# Minibinder variants against a Bacillales aldolase

The target was the bifunctional 4-hydroxy-2-oxoglutarate aldolase/2-dehydro-3-deoxy-phosphogluconate aldolase from Bacillales.

Target sequence: MAVLEKIKDHKMIGILRGYDTDDAVKIVDTLVQNDFRVIEVALNSPNAKETLRALKKNFGNDITLGAGTVLTVEDAKACIDIGVEFLLAPVYGKAVLEFANEQGILYIPGCYTPTEIYDAHMAGAKMIKVFPAGQLGSAYIKDVLAPMNDLVLLPTGGVSADNINTFFEVGAAAVGINSALVPSNRTVDEALVEEINERVQKLKGKVE

Starting binder sequence: MIEKLRRQLEYADANEDSFDAEELAFFLMRATHPDASGDEALAVMRAFLENNSDAQLLRRAKDALRERLQ

Predicted starting complex, target first:
């Protein structure tokens, strides 16, 4: 199954930011135990490339692994060499999109305006992150899709159990989720593991 | 847009919620480079994310959004 179809079937990309390698492995283990298997590691996290290597080693094909905050072709190349399966950014980088397309790797540019979305689509982006989605709201997603209903949109930023269904109701293909899935700046202990278990089940319950 | 973003930052800060670093850098970019798009937006986002901690991004985004509204 192509990476794009895995993302659409899973409906959710779980975003890890700010956790070091050992902590990230524990968090991803918790997510996998809840059958949450599409994972993005933000490159501005501590030792992010080491973390990506460790996740590939520890989980292999049990996860679909991507890198986020990919802002340069150099970083995109490094991530591809590690074996990540998709790339994301908070803004649209034409050079990164062209490089990823040449490599046959899914790149999901972040876009804010309809012009940015349209430009990324015409340049060959197969999925487009609409960021920050909580600020923009689901009505914005509906309005963008109305004249361009073949777009494959990934609302990201401020997505939670409270609003996740509204994005799917208006035609989002999947969503990106960060703090609603994995709280920020926490000690990775049994309390956090239990909290993540509850959050995953709550989010999955909203989309089923 | 700018006022809504400022209120969201103030609410999150007051309630011990956090925005992730990409959101904070995006808010800072919109406040300081409102017309940035394409490669310019990429360069600005990279500069903010590479040169600031999360706490610095939060403080700078709040200051820049407040200044923009004055």
């Amino acid at each position: 199954m192509a990476v794009l179809e895995k993302i659409k079937d899973h409906k959710m990309i779980g975003i890890l930011r700010g956790y070091d390698t050992d902590d990230a492995v524990k968090i991803v283990d918790t997510l996998v135990q809840n059958d949450f298997r599409v994972i993005e590691v933000a490159l501005n996290s501590p030792n992010a490339k080491e973390t990506l290597r460790a996740l590939k080693k520890n989980f292999g094909n049990d996860i679909t692994l991507g890198a986020g905050t990919v802002l340069t072709v150099e970083d995109a190349k490094a991530c591809i060499d590690i074996g990540v399966e998709f790339l994301l950014a908070p803004v649209y980088g034409k050079a990164v999109l062209e490089f990823a397309n040449e490599q046959g790797i899914l790149y999901i540019p972040g876009c804010y305006t309809p012009t940015e979305i349209y430009d990324a689509h015409m340049a060959g982006a197969k999925m487009i992150k609409v960021f920050p989605a909580g600020q923009l709201g689901s009505a914005y997603i509906k309005d963008v899709l109305a004249p361009m209903n073949d777009l494959v949109l990934l609302p990201t930023g401020g997505v939670s159990a409270d609003n996740i269904n509204t994005f799917f109701e208006v035609g989002a293909a999947a969503v990106g989720i960060n703090s609603a899935l994995v709280p920020s700046n926490r000690t990775v202990d049994e309390a956090l593991v239990e909290e993540i278990n509850e959050r995953v089940q709550k989010l999955k319950g909203k989309v089923e | 847009m700018i006022e809504k973003l400022r209120r969201q930052l103030e609410y999150a800060d007051a309630n011990e919620d956090s925005f992730d670093a990409e959101e904070l850098a995006f808010f800072l970019m919109r406040a300081t480079h409102p017309d940035a798009s394409g490669d310019e937006a990429l360069a600005v986002m990279r500069a903010f994310l590479e040169n600031n901690s999360d706490a610095q991004l939060l403080r700078r985004a709040k200051d820049a959004l407040r200044e923009r509204l004055q």

All structures and binding outcomes here were computed predictions, and none was measured in an experiment.

## 1. A21S and S37R

Together, A21S and S37R were predicted to weaken binding greatly relative to the starting design. Binder A21, in helix 2, had only grazed target R17 and N44, and loop residue S37 had no stable contact. The variant could not be placed reliably on the target, and those sparse contacts did not explain why. The start remained the working design.

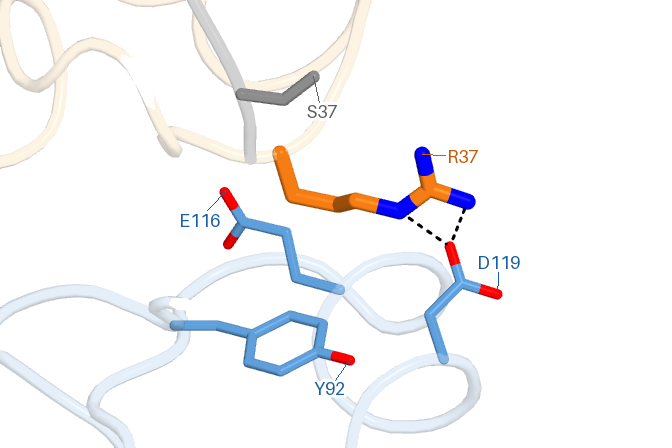
S37R is shown with target Y92, E116 and D119, with the old side chain gray, the new one orange and target residues blue. Dashes in these pictures mark polar contacts in a single prediction; the text follows the consensus of the predictions, so the two can differ.

## 2. F26Y and R30H

Predicted affinity decreased with F26Y and R30H, so neither was kept. In binder helix 2, F26 had rested against target Y112, F131 and P132, while R30 lay against target Y112. No dependable binding pose emerged. A hydroxyl may have suited this largely nonpolar patch poorly, or the shorter histidine may have failed to reach it.

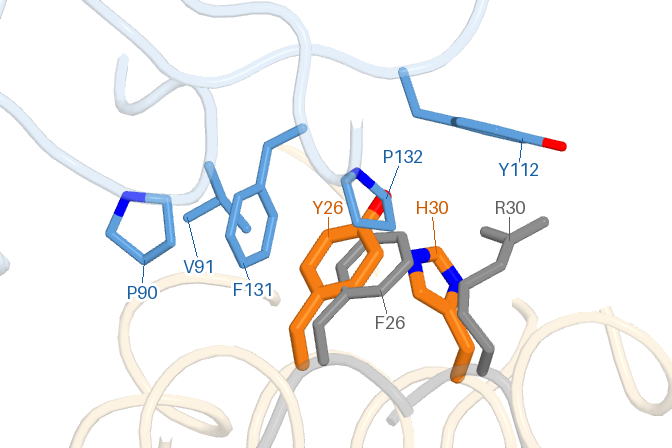
F26Y and R30H are shown with target P90, V91, Y112, F131 and P132.

## 3. D20V and A36K

D20V with A36K sharply lowered predicted affinity, and the pair was dropped. Binder loop residue D20 had formed a salt bridge with target R17, whereas A36, in another loop, only brushed target E116. The variant's placement was uncertain. Valine cannot form a salt bridge, a plausible cost, though the lysine could also have contributed.

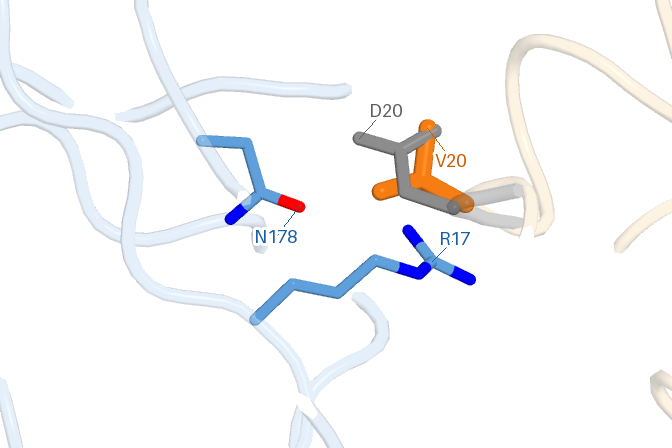
D20V is shown with target R17 and N178.

## 4. F26Y, A36S and L49A

The combination of F26Y, A36S and L49A was predicted to weaken binding greatly and was set aside. Of these binder residues, only F26 had made substantial contact, against target Y112, F131 and P132. No reliable complex was obtained. A second loss involving F26Y cast suspicion on the added hydroxyl, but that substitution was not isolated.

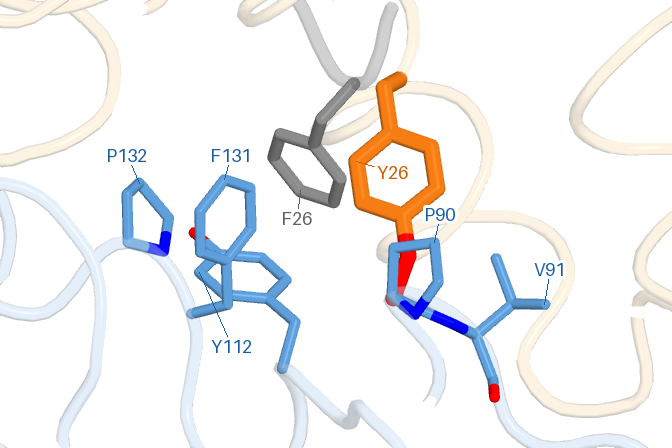
F26Y is shown with target P90, V91, Y112, F131 and P132.

## 5. E22M, E23D and R46W

A large decrease in predicted affinity followed E22M, E23D and R46W, and none was retained. Binder E22, in helix 2, had formed salt bridges with target R17 and K129 and hydrogen bonds with T69. Binder E23 had leaned on target F131, and binder R46 on target L71 and T72. The new binding mode was unresolved. Removing a carboxylate from between two positive groups was a likely cost, although a shorter residue at 23 or a bulky ring at 46 might also have mattered.

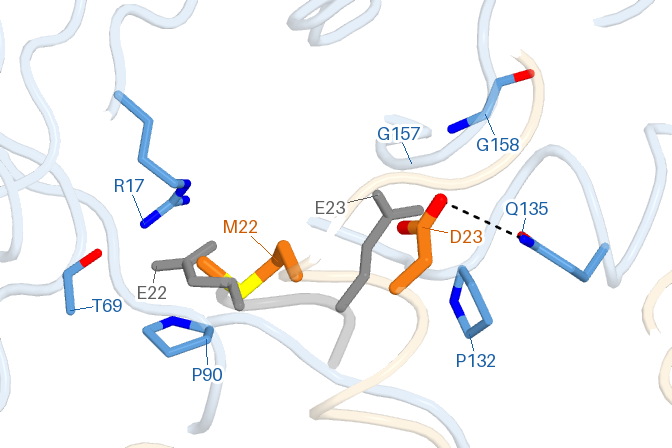
E22M and E23D are shown with target R17, T69, P90, P132, Q135, G157 and G158.

## 6. L42W

On its own, L42W was predicted to weaken binding, so leucine stayed. From binder helix 3, it had sat against target L71, V91 and G93. The tryptophan variant had no trustworthy pose. Although this surface was largely nonpolar, it probably offered too little room for a rigid indole ring.

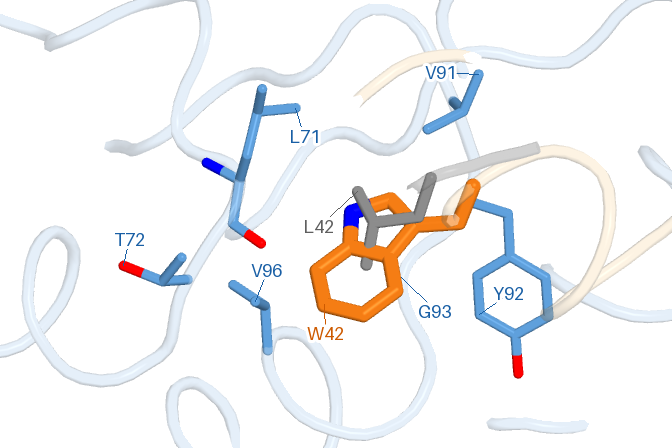
L42W is shown with target L71, T72, V91, Y92, G93 and V96.

## 7. L49R

Predicted affinity fell steeply with L49R, which was discarded. Binder L49, in helix 3, had made only glancing contact with target N44, T69 and L71, and the variant could not be positioned with confidence. A long, positive side chain may have been hard to accommodate there, or may have disturbed the binder's own packing.

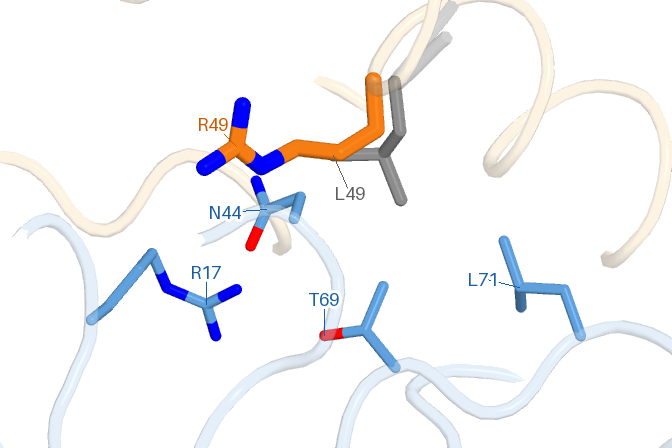
L49R is shown with target R17, N44, T69 and L71, with the variant laid onto the earlier design's pose.

## 8. S18T and K62L

The substitutions S18T and K62L decreased predicted affinity, leaving the working design unchanged. Binder loop residue S18 had lightly touched target S179 and S184, while K62, in binder helix 4, had no lasting contact. The modelled complex was unreliable, and the contacts offered no clear cause.

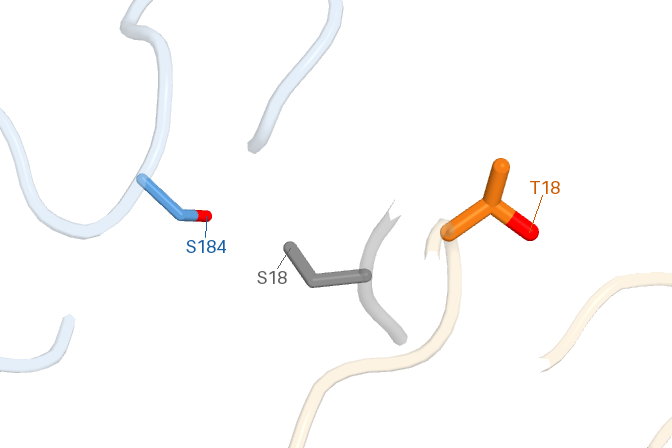
S18T is shown with target S184.

## 9. A12V and L42A

Together, A12V and L42A were predicted to strengthen binding greatly, and both entered the working design. Binder position 12, in helix 1, had no stable target contact before or after. Binder A42 only skimmed target L71 and V91, where leucine had packed against them.

Elsewhere, binder Y11 settled against target G134 and Q135, and binder D39 gained a hydrogen bond to the backbone of target K94. Binder M1 and L5 lost their contacts with target Y112 and Q135, respectively. A smaller residue at 42 may have let the binder seat differently, consistent with the loss seen for tryptophan, but valine could also have adjusted helix 1.

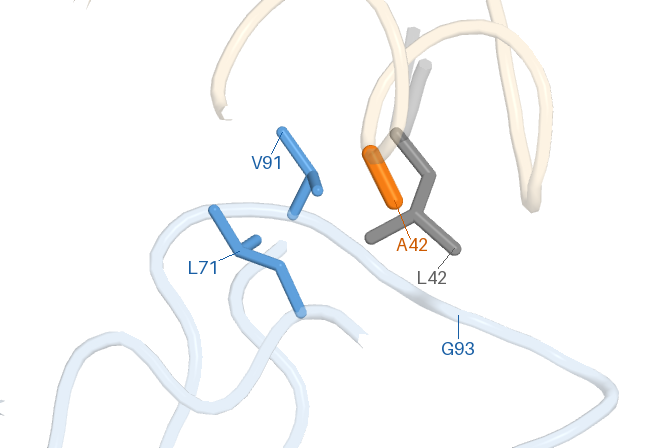
L42A is shown with target L71, V91 and G93.

## 10. Q8N, A21S and S37P

Predicted affinity was essentially unchanged by Q8N, A21S and S37P, which were not carried forward. Binder N8, in helix 1, kept glutamine's hydrogen bond to target Y112 and added one to Q135. Binder S21 bonded to target N44, while P37 made no steady contact.

Binder R30 also gained a salt bridge with target E116, and binder A42 packed against target L71, but binder E23 lost contact with target G157. The added polar contacts brought no net benefit, perhaps because they only repaid the cost of displacing water.

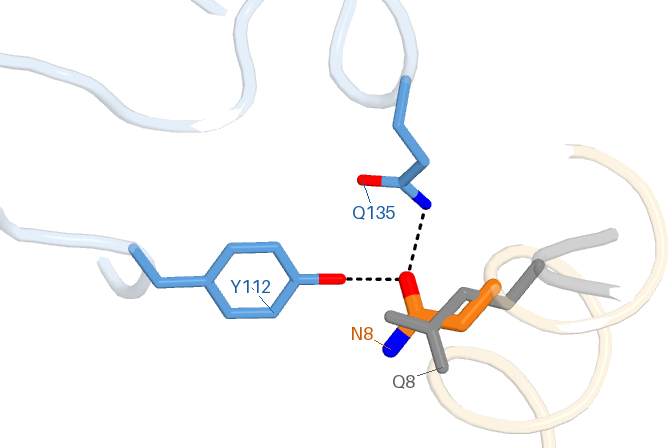
Q8N is shown with target Y112 and Q135.

## 11. E22M

E22M alone was predicted to weaken binding severely and was rejected. In the working design, binder E22 had paired with target R17 and K129, hydrogen-bonded to T69, and lain against P90 and F131. With methionine, no convincing pose was found. Methionine offered similar reach without the charge, which suggested that this site depended on the carboxylate.

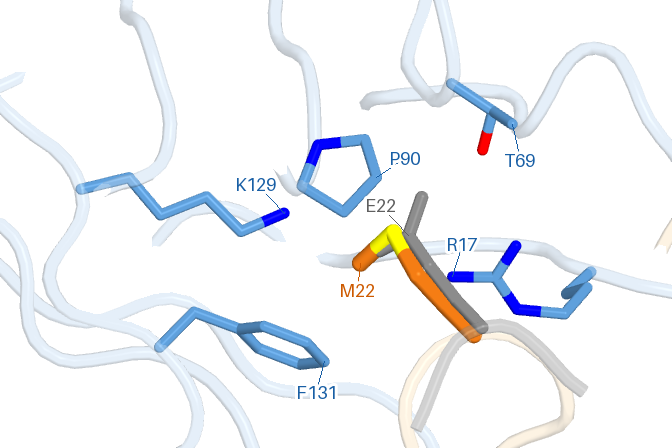
E22M is shown with target R17, T69, P90, K129 and F131.

## 12. Y11N

Y11N caused a large drop in predicted affinity, so tyrosine was retained. From binder helix 1, it had covered target G134 and Q135, whereas asparagine made no persistent contact. A broad ring can lie against the exposed backbone around a glycine, and the small amide was probably too short to do so.

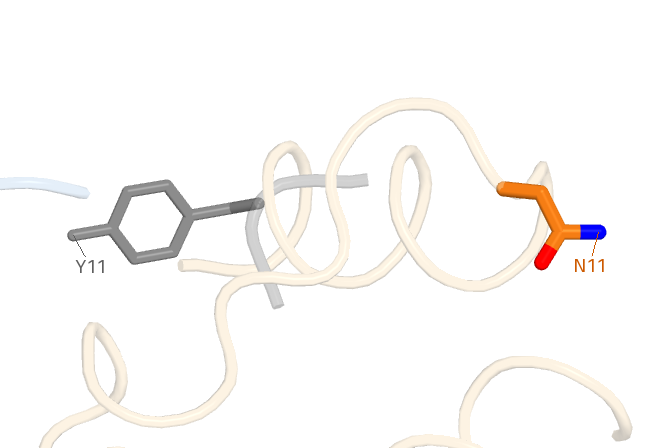
Y11N is shown with the old binder laid onto the new pose and no target residue close enough to draw.

## 13. K4E, L5F and Q8T

Predicted affinity increased with K4E, L5F and Q8T, and all three helix 1 substitutions joined the working design. Binder E4 packed against and hydrogen-bonded to target Y112, where lysine had made no stable contact. Binder position 8 switched its hydrogen bond from target Y112 to Q135, and position 5 still had no steady partner. Binder F26 also gained contact with target V91. Engaging Y112 and Q135 from successive helical turns may have helped, though no single substitution could be credited.

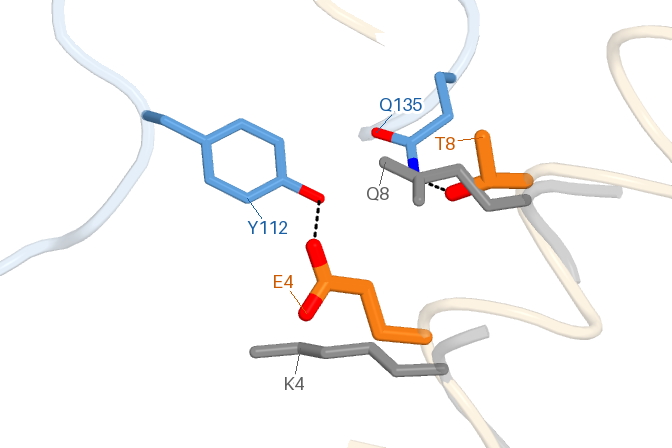
Q8T and K4E are shown with target Y112 and Q135.

## 14. D20A

D20A was predicted to weaken binding and was not adopted. Alanine in this binder loop still touched target R17 but lost aspartate's salt bridge to it. Along with the earlier variant containing D20V, this suggested that nonpolar contact could not replace the negative charge.

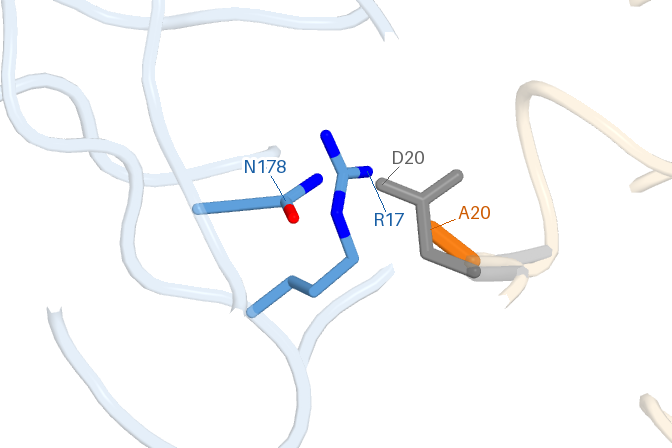
D20A is shown with target R17 and N178.

## 15. S37E, S53D and K62L

With S37E, S53D and K62L, predicted affinity decreased greatly, and the working design stood. Binder S37 had grazed target E116, but none of the new residues, in the loops or helix 4, made steady target contact. Binder M29 gained packing against target V91, while binder E22 lost its packing against target F131. Repulsion between binder E37 and target E116 was possible, but the contacts did not clearly account for so large a loss.

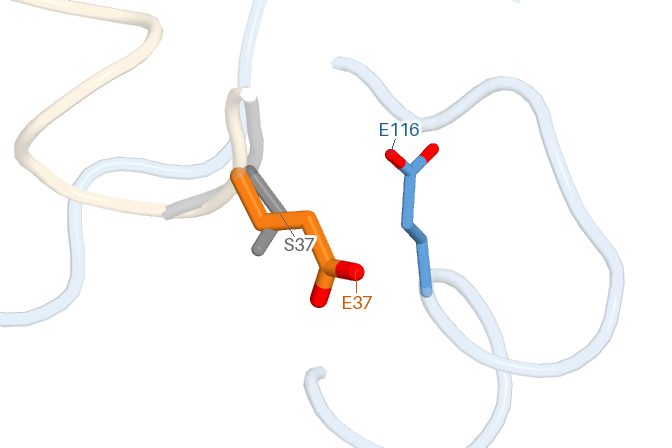
S37E is shown with target E116.

## 16. F19L

F19L was predicted to strengthen binding and was kept. Neither side chain at this binder loop position made stable contact with the target, so contacts did not explain the gain. Leucine may have helped the loop position the nearby binder residues D20 and E22.

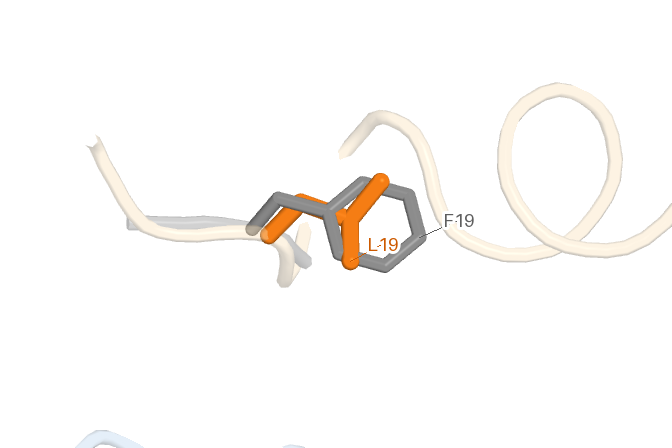
F19L is shown with no target residue close enough to draw.

## The final design and what the predictions favored

Variant 16 was the best overall, carrying K4E, L5F, Q8T, A12V, F19L and L42A. Its predicted affinity was far above that of the start, and its interface was modelled with confidence.

Final binder sequence: MIEEFRRTLEYVDANEDSLDAEELAFFLMRATHPDASGDEAAAVMRAFLENNSDAQLLRRAKDALRERLQ

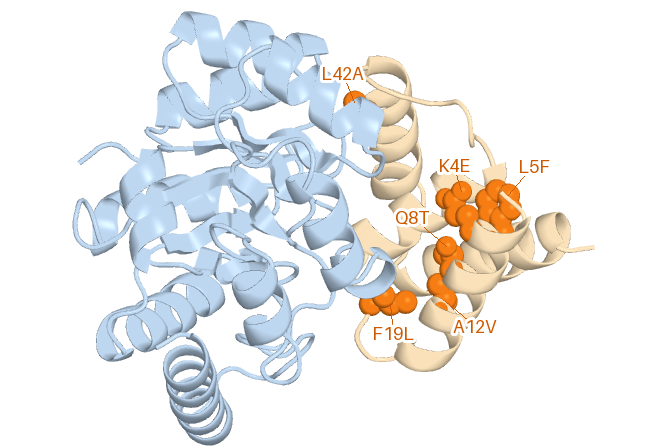
The whole final complex is shown with the target pale blue, the binder pale orange and side chains that differ from the start as orange spheres.

The predictions favored acidic side chains facing the target's positive groups: binder E22 paired with target R17 and K129, and binder D20 with target R17. They also favored an aromatic ring at binder position 11, against target G134 and Q135. In the final model, binder F26 covered target V91, Y112, F131 and P132, flanked by binder E23, F27 and R30.

Around this center, the favored design used polar side chains for hydrogen bonds: binder E4 to target Y112, binder R7 and T8 to target Q135, and binder D39 to the backbone of target K94 and A95. Binder A41, M45 and R46 packed along the target surface formed by L71, T72, P90 and V91. Alanine at binder position 42, tested together with V12, was preferred, as was leucine at 19 despite its lack of steady contact.

The predictions argued against neutralizing binder positions 20 or 22, replacing Y11 with a small polar residue, or placing tryptophan at 42 or arginine at 49. F26Y and K62L appeared only in combinations with lower predicted affinity, so the case against each was less certain.